The target is an FMN-binding domain-containing protein from Eubacteriales.

Target sequence: MSVCLLVALTACGGTSQSKLQDGTYEGQSTPDSRGGYGIVKIEVKDGKIESAEFLQYNADGSLKDESYGKDSGEENYKKAQAALEASKQYAEKLVETQDVEKVDSITGATSSWKAFQEAAKDALAKAKGGK

Starting nanobody, numbered sequentially along the chain: QVQLQESGGGLVQPGGSLRLSCAASGFTLSDYNMNWVRQAPGEGREWVSSIYGNGGSTYYADSVKGRFTIARDNVKNTLYLLMDSLKSDDTAVYYCARTDISIESRRTPPTSWGQGTQVTVSS

Folding the sequences together gives this model.
Amino acid sequence: MSVCLLVALTACGGTSQSKLQDGTYEGQSTPDSRGGYGIVKIEVKDGKIESAEFLQYNADGSLKDESYGKDSGEENYKKAQAALEASKQYAEKLVETQDVEKVDSITGATSSWKAFQEAAKDALAKAKGGK
Amino acid sequence: QVQLQESGGGLVQPGGSLRLSCAASGFTLSDYNMNWVRQAPGEGREWVSSIYGNGGSTYYADSVKGRFTIARDNVKNTLYLLMDSLKSDDTAVYYCARTDISIESRRTPPTSWGQGTQVTVSS
């Protein structure tokens, strides 16, 4: 009996906070200073984040890949690629922690962290029956 | 068939104003994130401004904040860029671009571009 009646006073006052609906959801970040943005795709199963993917795009819609930062000189290219590689951990940490607020910024990937936070929160809001 | 056609560029003196238009066909503007991107001679493309389909929120590059305004007219299905206080370093070809926001694969999502309109700021 899922209803525990009204000892279920907590259940009656229970909100849908943190309750995720099963499905696949996508969220998008606001643009960075160069117009780039991130998209987070999550899969929810049994009320939990089963998987997550974080993809980052340039303003023109192309994926930030091995060419990202190439036109900015060798030092900046290396930094851009290191940041892109480090940012792959954000989606993994989301699945591990089940809590976007526990996904901490990684040195050298702070802009990506902001994009991840915004996109992940957007996706999670949809998973909670939001917009 | 998605089509974007920019217009409204031209020659203007520093401090002047222009309004760029981007007529869209083949899709409903308000369903997509729309962008203005510019390219100066010999340089890469530089993001200028975006208006998001969801909620109509607007965003600007630091270089144009306070001087440029992005807007859309959903009845005319037209995107605008209102440019005030123009400077010589605003000289560029300005492109209107549609960004798909859904990821169905790991490939780069398609972006539809217009042909561009030239803005030249010169005394």

Every structure and every effect on binding described here comes from a computational prediction, and none has been measured.

Our model suggests that mutating the binder's Tyr59 to Arg hinders recognition of the target. This CDR2 tyrosine lies against Thr30 and Pro31 in a target loop. The variant cannot be placed reliably, but a flexible, charged side chain is probably a poor substitute for an aromatic ring against proline. The starting design remains the current lead.

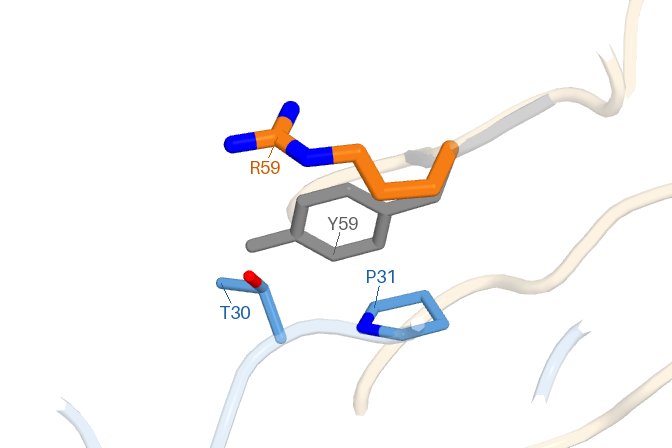
Tyr59 to Arg, overlaid on the earlier pose, with the old side chain gray, the new one orange and target Thr30 and Pro31 blue. Dashes in these pictures mark polar contacts in a single prediction; the discussion ignores those that don't recur across predictions.

With Tyr52 to Gly, also in CDR2, the variant is predicted to bind less strongly than the current lead. Tyr52 rests on the same target pair, Thr30 and Pro31, and hydrogen bonds to the backbone of target Ser29. No dependable pose emerges with glycine, which has no side chain to supply that packing and may also loosen the loop.

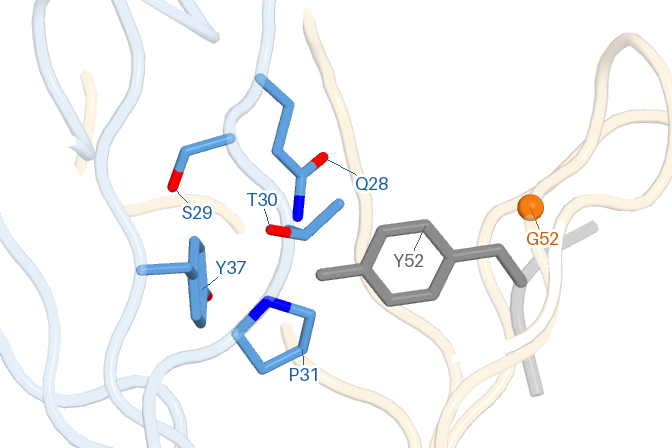
Tyr52 to Gly, beside target Gln28, Ser29, Thr30 and Pro31.

Our model estimates that Asn33 to Gln, in CDR1, diminishes binding. The asparagine hydrogen bonds to target Gln28. Glutamine carries the same amide one methylene farther out, so reach may matter here, although the variant's placement is too uncertain to show it.

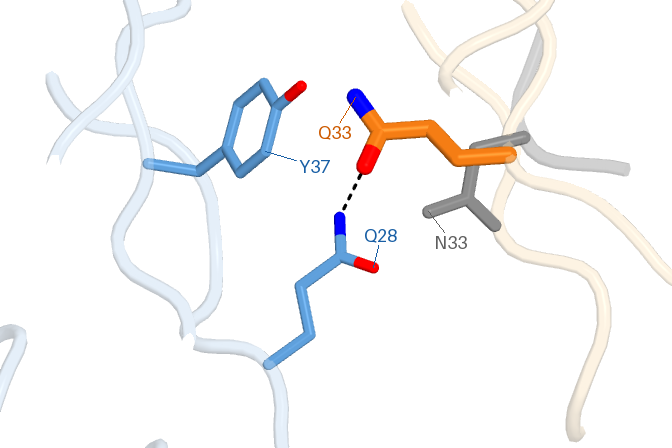
Asn33 to Gln, with target Gln28 and Tyr37.

Evaluated in the model, Pro109 to Thr in CDR3 neither helps nor hurts binding appreciably. Proline sits against target Tyr57, whereas threonine contacts target Gly61 and makes a backbone-to-backbone hydrogen bond with it. Meanwhile the binder's Thr111 loses its hydrogen bond and packing with target Asp60. It looks like a roughly even trade, and the current lead keeps its proline.

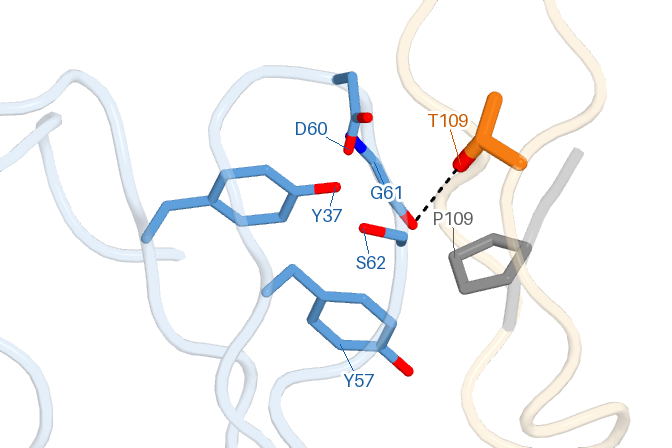
Pro109 to Thr, among target Tyr37, Tyr57, Asp60 and Gly61.

Per the model, Ile103 to Arg together with Thr108 to Ser probably leaves recognition about as it was. In CDR3, Ile103 hydrogen bonds through its backbone to target Glu26 and covers target Ile39, Leu55 and Tyr57, while Thr108 touches target Ser62. I would expect a charge on that hydrophobic patch to cost something, but the variant has no trustworthy pose and the contacts do not explain the tie. Neither mutation is kept.

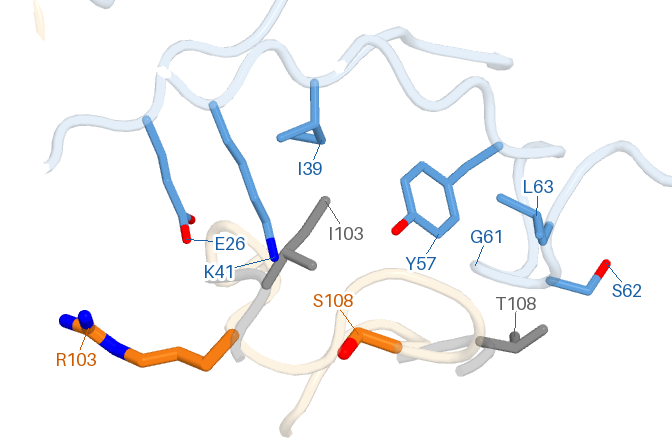
Ile103 to Arg and Thr108 to Ser, with target residues including Glu26, Ile39, Tyr57 and Ser62.

Our model suggests that combining Tyr59 to Asn in CDR2 with Arg106 to Gly, Arg107 to Glu and Thr111 to Leu in CDR3 hinders recognition. These replace the ring on target Thr30 and Pro31, the Arg106 salt bridge to target Glu53, and the threonine at target Asp60. Arg107 has no stable contact at this stage. With four changes and an unresolved pose, the loss cannot be assigned to any one.

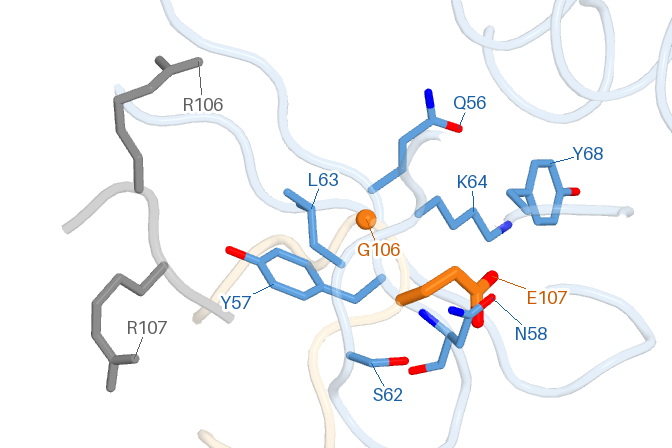
Arg106 to Gly and Arg107 to Glu, overlaid on the earlier pose near target Gln56, Tyr57, Asn58 and Leu63.

The Asn33 to Gly variant is expected to bind less strongly than the current lead. Its pose is uncertain, but glycine has no side-chain amide to offer target Gln28. Since lengthening and removing this CDR1 side chain both fare worse, asparagine seems to have a suitable size and polarity.

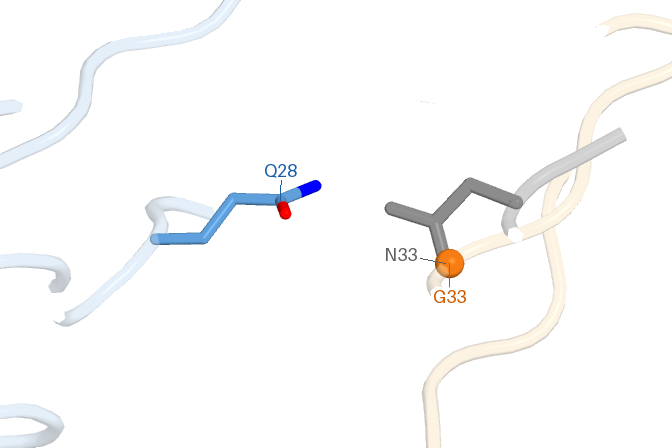
Asn33 to Gly, opposite target Gln28.

Our model estimates that Thr111 to Val boosts binding, and this variant becomes the current lead. The CDR3 threonine touches target Asp60 and hydrogen bonds to its backbone, while valine makes no persistent target contact, so the contacts do not explain the gain. Exchanging a hydroxyl for a methyl keeps the branched shape and might suit the loop's own packing.

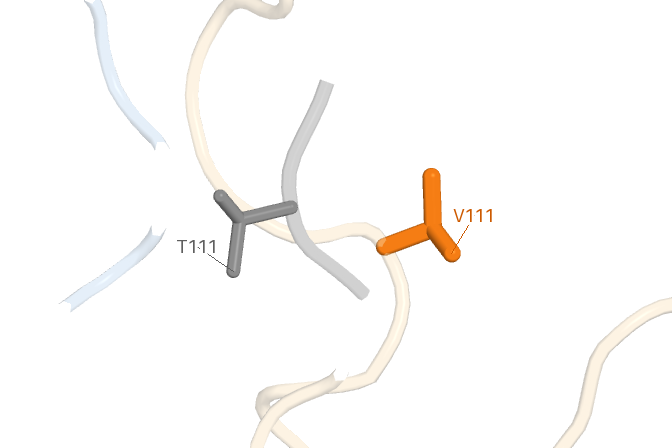
Thr111 to Val, with the old binder overlaid on the new pose and no target residue near enough to draw.

Evaluated together, Asn33 to Gln, Tyr52 to Leu, Tyr59 to Asn and Arg107 to Lys hurt predicted binding badly. The binder gives up both aromatic rings on target Thr30 and Pro31 and repeats an unfavorable change opposite target Gln28, whereas Arg107 only grazes target Tyr57. I suspect the CDR1 and CDR2 changes, but the model cannot settle on a pose and the effects are not separable.

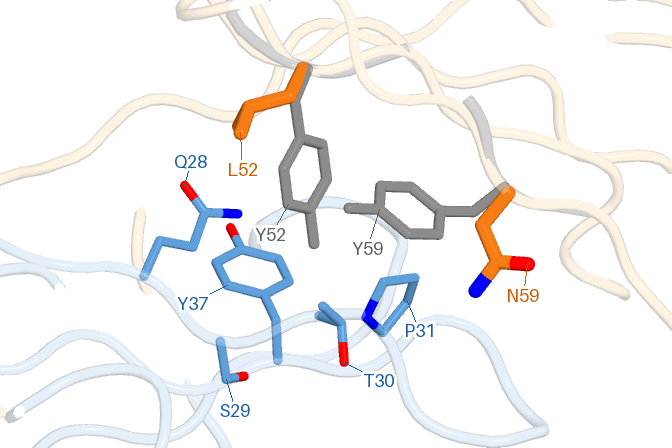
Tyr52 to Leu and Tyr59 to Asn, overlaid on the earlier pose beside target Gln28 through Pro31.

Per the model, Glu104 to Leu in CDR3 probably impairs recognition. The glutamate just brushes target Lys41, and the leucine variant cannot be positioned with confidence. Losing a weak electrostatic attraction could matter in this background, though so slight a contact is thin evidence. The current lead keeps glutamate.

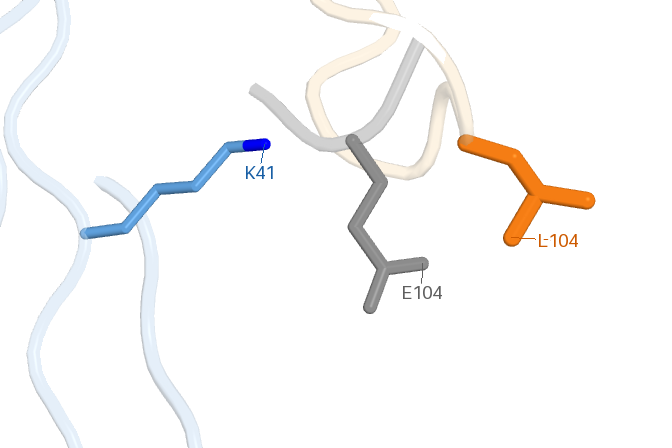
Glu104 to Leu, near target Lys41.

Our model suggests that Arg106 to Ser enhances recognition, and it joins Val111 in the current lead. The CDR3 arginine forms a salt bridge with target Glu53 and leans on target Leu55, while serine holds no steady contact. Again the contacts do not account for the gain. An exposed salt bridge can be worth little once desolvation and the ordering of a long side chain are paid for.

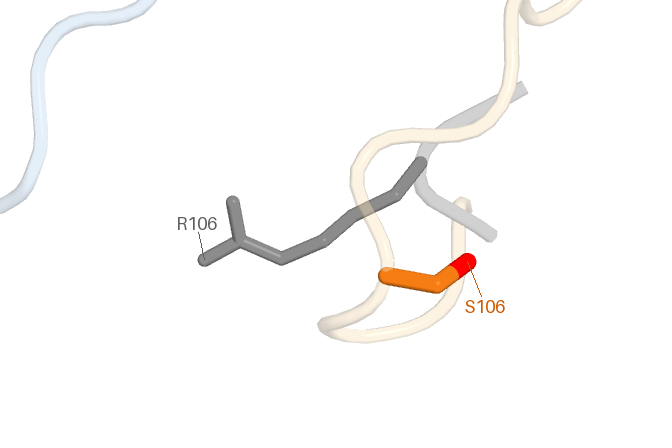
Arg106 to Ser, with the old binder overlaid on the new pose and no target residue within drawing range.

Carrying Asn33 to Thr and Ile101 to Leu, the next variant is predicted to bind far less strongly than the current lead. By now Asn33 only skims target Gln28, while Ile101 in CDR3 lies along target Glu26, Gly27 and Gln28. Leucine branches differently and may fit that strand poorly, but other replacements of Asn33 are unfavorable too. There is no reliable pose, and either mutation or both could be responsible.

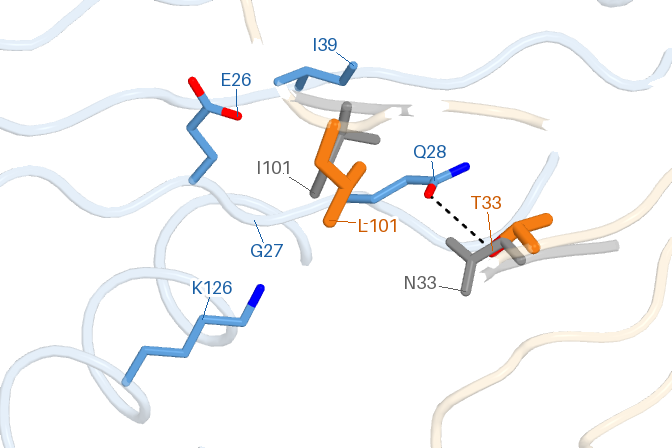
Ile101 to Leu and Asn33 to Thr, with target Glu26, Gly27, Gln28 and Ile39.

Our model estimates that Tyr52 to Phe, Glu104 to Leu, Ser106 to Arg and Pro110 to Lys together boost binding, and all four enter the current lead. Phe52 keeps the ring against target Thr30 and Pro31 while giving up the hydrogen bond to target Ser29. In CDR3, Leu104 now nestles against target Thr24, Glu26 and Lys41, and Ser102 gains a hydrogen bond to target Glu26. Neither Lys110 nor the restored Arg106 engages the target steadily.

Leucine can pack on the aliphatic parts of those polar target side chains. Yet the same mutation alone is unfavorable in the earlier background, so its value probably depends on how the surrounding loop presents it. This variant cannot apportion the credit.

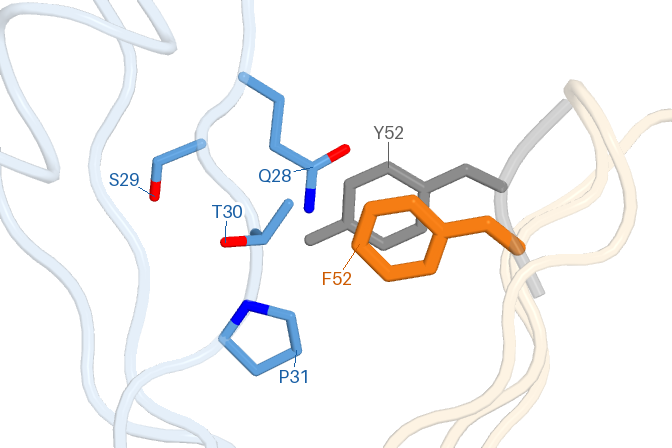
Tyr52 to Phe, against target Gln28, Ser29, Thr30 and Pro31.

Evaluated alone, Leu104 to Asn hurts predicted binding severely. Asparagine is similar in size but polar, and it loses the packing on target Thr24, Glu26 and Lys41. The hydrogen bond from binder Ser102 to target Glu26 goes too. This isolates position 104 and suggests that, in the current lead, a nonpolar side chain helps hold this stretch of CDR3 on the target's sheet.

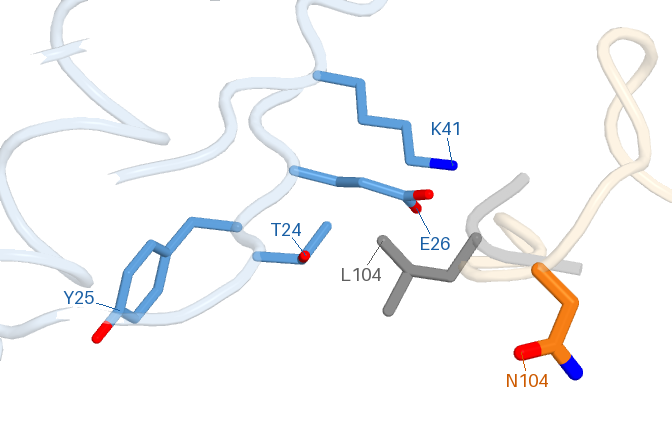
Leu104 to Asn, with target Thr24, Tyr25, Glu26 and Lys41.

Per the model, Ile103 to Tyr with Arg107 to Lys probably impairs recognition greatly. Ile103 contacts target Ile39 and makes its backbone hydrogen bond to target Glu26, whereas tyrosine hardly reaches Glu26. Arg107 by now forms a salt bridge with target Glu53, lies on target Leu55 and makes a backbone hydrogen bond to target Tyr57; lysine merely grazes target Leu63.

The pose shifts, with binder Phe52 picking up target Ser29 and binder Ser102 losing its hydrogen bond. Tyrosine may be too bulky, or lysine may lack the reach and hydrogen bonding of the guanidinium group, but the two are not tested apart.

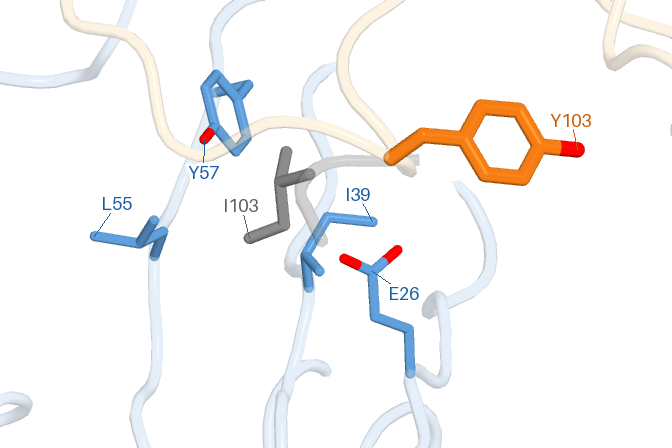
Ile103 to Tyr, among target Glu26, Ile39, Leu55 and Tyr57.

Our model suggests that Asp31 to Ser in CDR1 with Asn54 to Gly in CDR2 enhances recognition, and both pass into the current lead. Neither position has a lasting target contact before or after. Elsewhere, binder Phe52 gains packing on target Gln28, and binder Thr108 on target Tyr57. The benefit is presumably indirect, perhaps through small adjustments of the loops, and cannot be credited to either mutation alone.

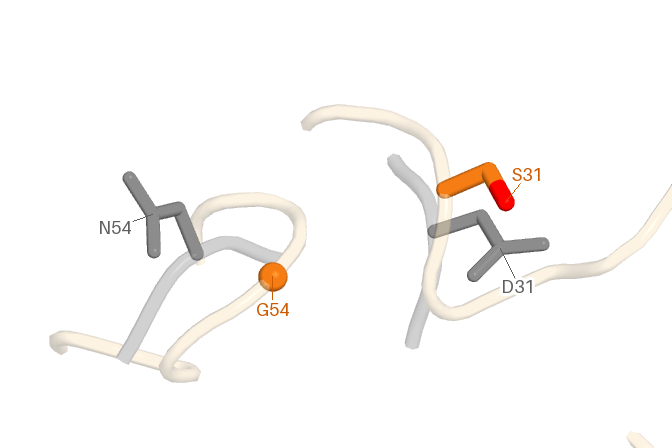
Asn54 to Gly and Asp31 to Ser, with no target residue close enough to show.

The Pro109 to Leu variant is predicted to bind much less strongly than the current lead and is not kept. The CDR3 proline now fits against target Tyr37, Ile39 and Tyr57. Leucine retains only Tyr57 of these, adding contact and a backbone-to-backbone hydrogen bond with target Gly61. Although binder Ile101 gains target Ile39, binder Ser102 loses its bond to target Glu26, and binder Leu104 leaves target Thr24 and Glu26. Threonine is tolerated here in the starting design, so proline's compact, rigid ring may matter more once the loop is seated this way.

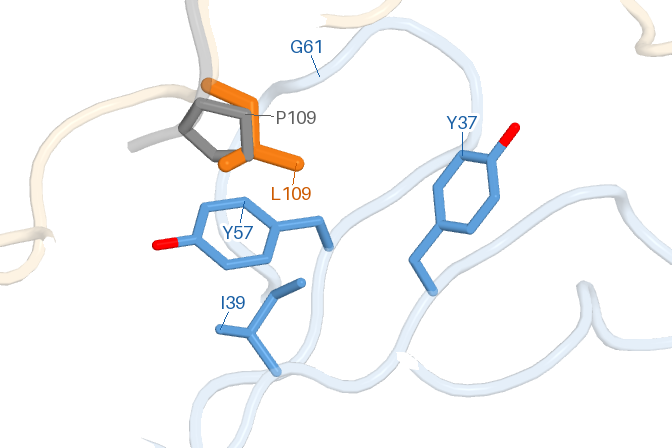
Pro109 to Leu, with target Tyr37, Ile39, Tyr57 and Gly61.

The best design overall carries Asp31 to Ser, Tyr52 to Phe, Asn54 to Gly, Glu104 to Leu, Pro110 to Lys and Thr111 to Val. Its predicted binding is far better than that of the starting nanobody, with moderate confidence in the modelled interface.

Final sequence: QVQLQESGGGLVQPGGSLRLSCAASGFTLSSYNMNWVRQAPGEGREWVSSIFGGGGSTYYADSVKGRFTIARDNVKNTLYLLMDSLKSDDTAVYYCARTDISILSRRTPKVSWGQGTQVTVSS

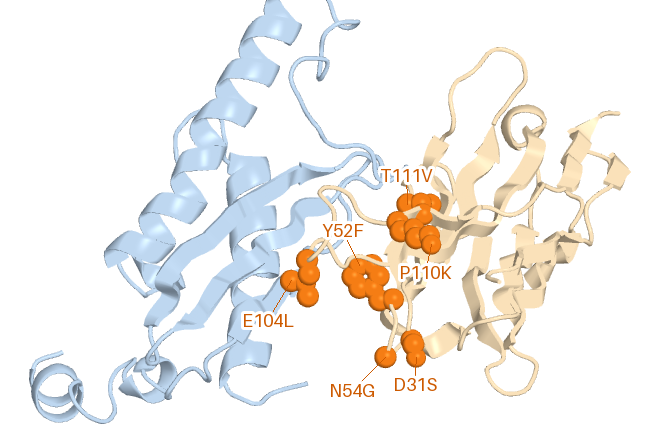
The whole final complex, with the target pale blue, the binder pale orange and the side chains that differ from the start as orange spheres.

The predictions favor a binder that covers the target loop around Pro31 with aromatic rings. Phe52 and Tyr59 meet target Thr30 and Pro31, and position 52 can do without its hydroxyl, at least in combination. The framework adds Trp47 on the same loop and Trp113 on target Asp60, though neither is tested by mutation. Opposite target Gln28, asparagine is the preferred residue among those tried at binder position 33.

On the target's sheet, they favor a CDR3 with compact nonpolar side chains: Ile101 on target Gln28, Ile103 on target Ile39, Pro109 against target Tyr37, Ile39 and Tyr57, and, where the loop presents it suitably, Leu104 on target Thr24 and Glu26. Polar contacts complete the fit, with Ser102 and the Ile103 backbone bonding to target Glu26, and Arg107 pairing with target Glu53.

They disfavor stripping the CDR2 rings, resizing Asn33 and, in the seated loop, placing asparagine at 104, leucine at 109, or tyrosine at 103 together with lysine at 107. Not every modelled hydrogen bond or salt bridge needs preserving, however, and predicted gains can come from residues that make no steady contact with the target, as with Val111 and the pair Ser31 and Gly54.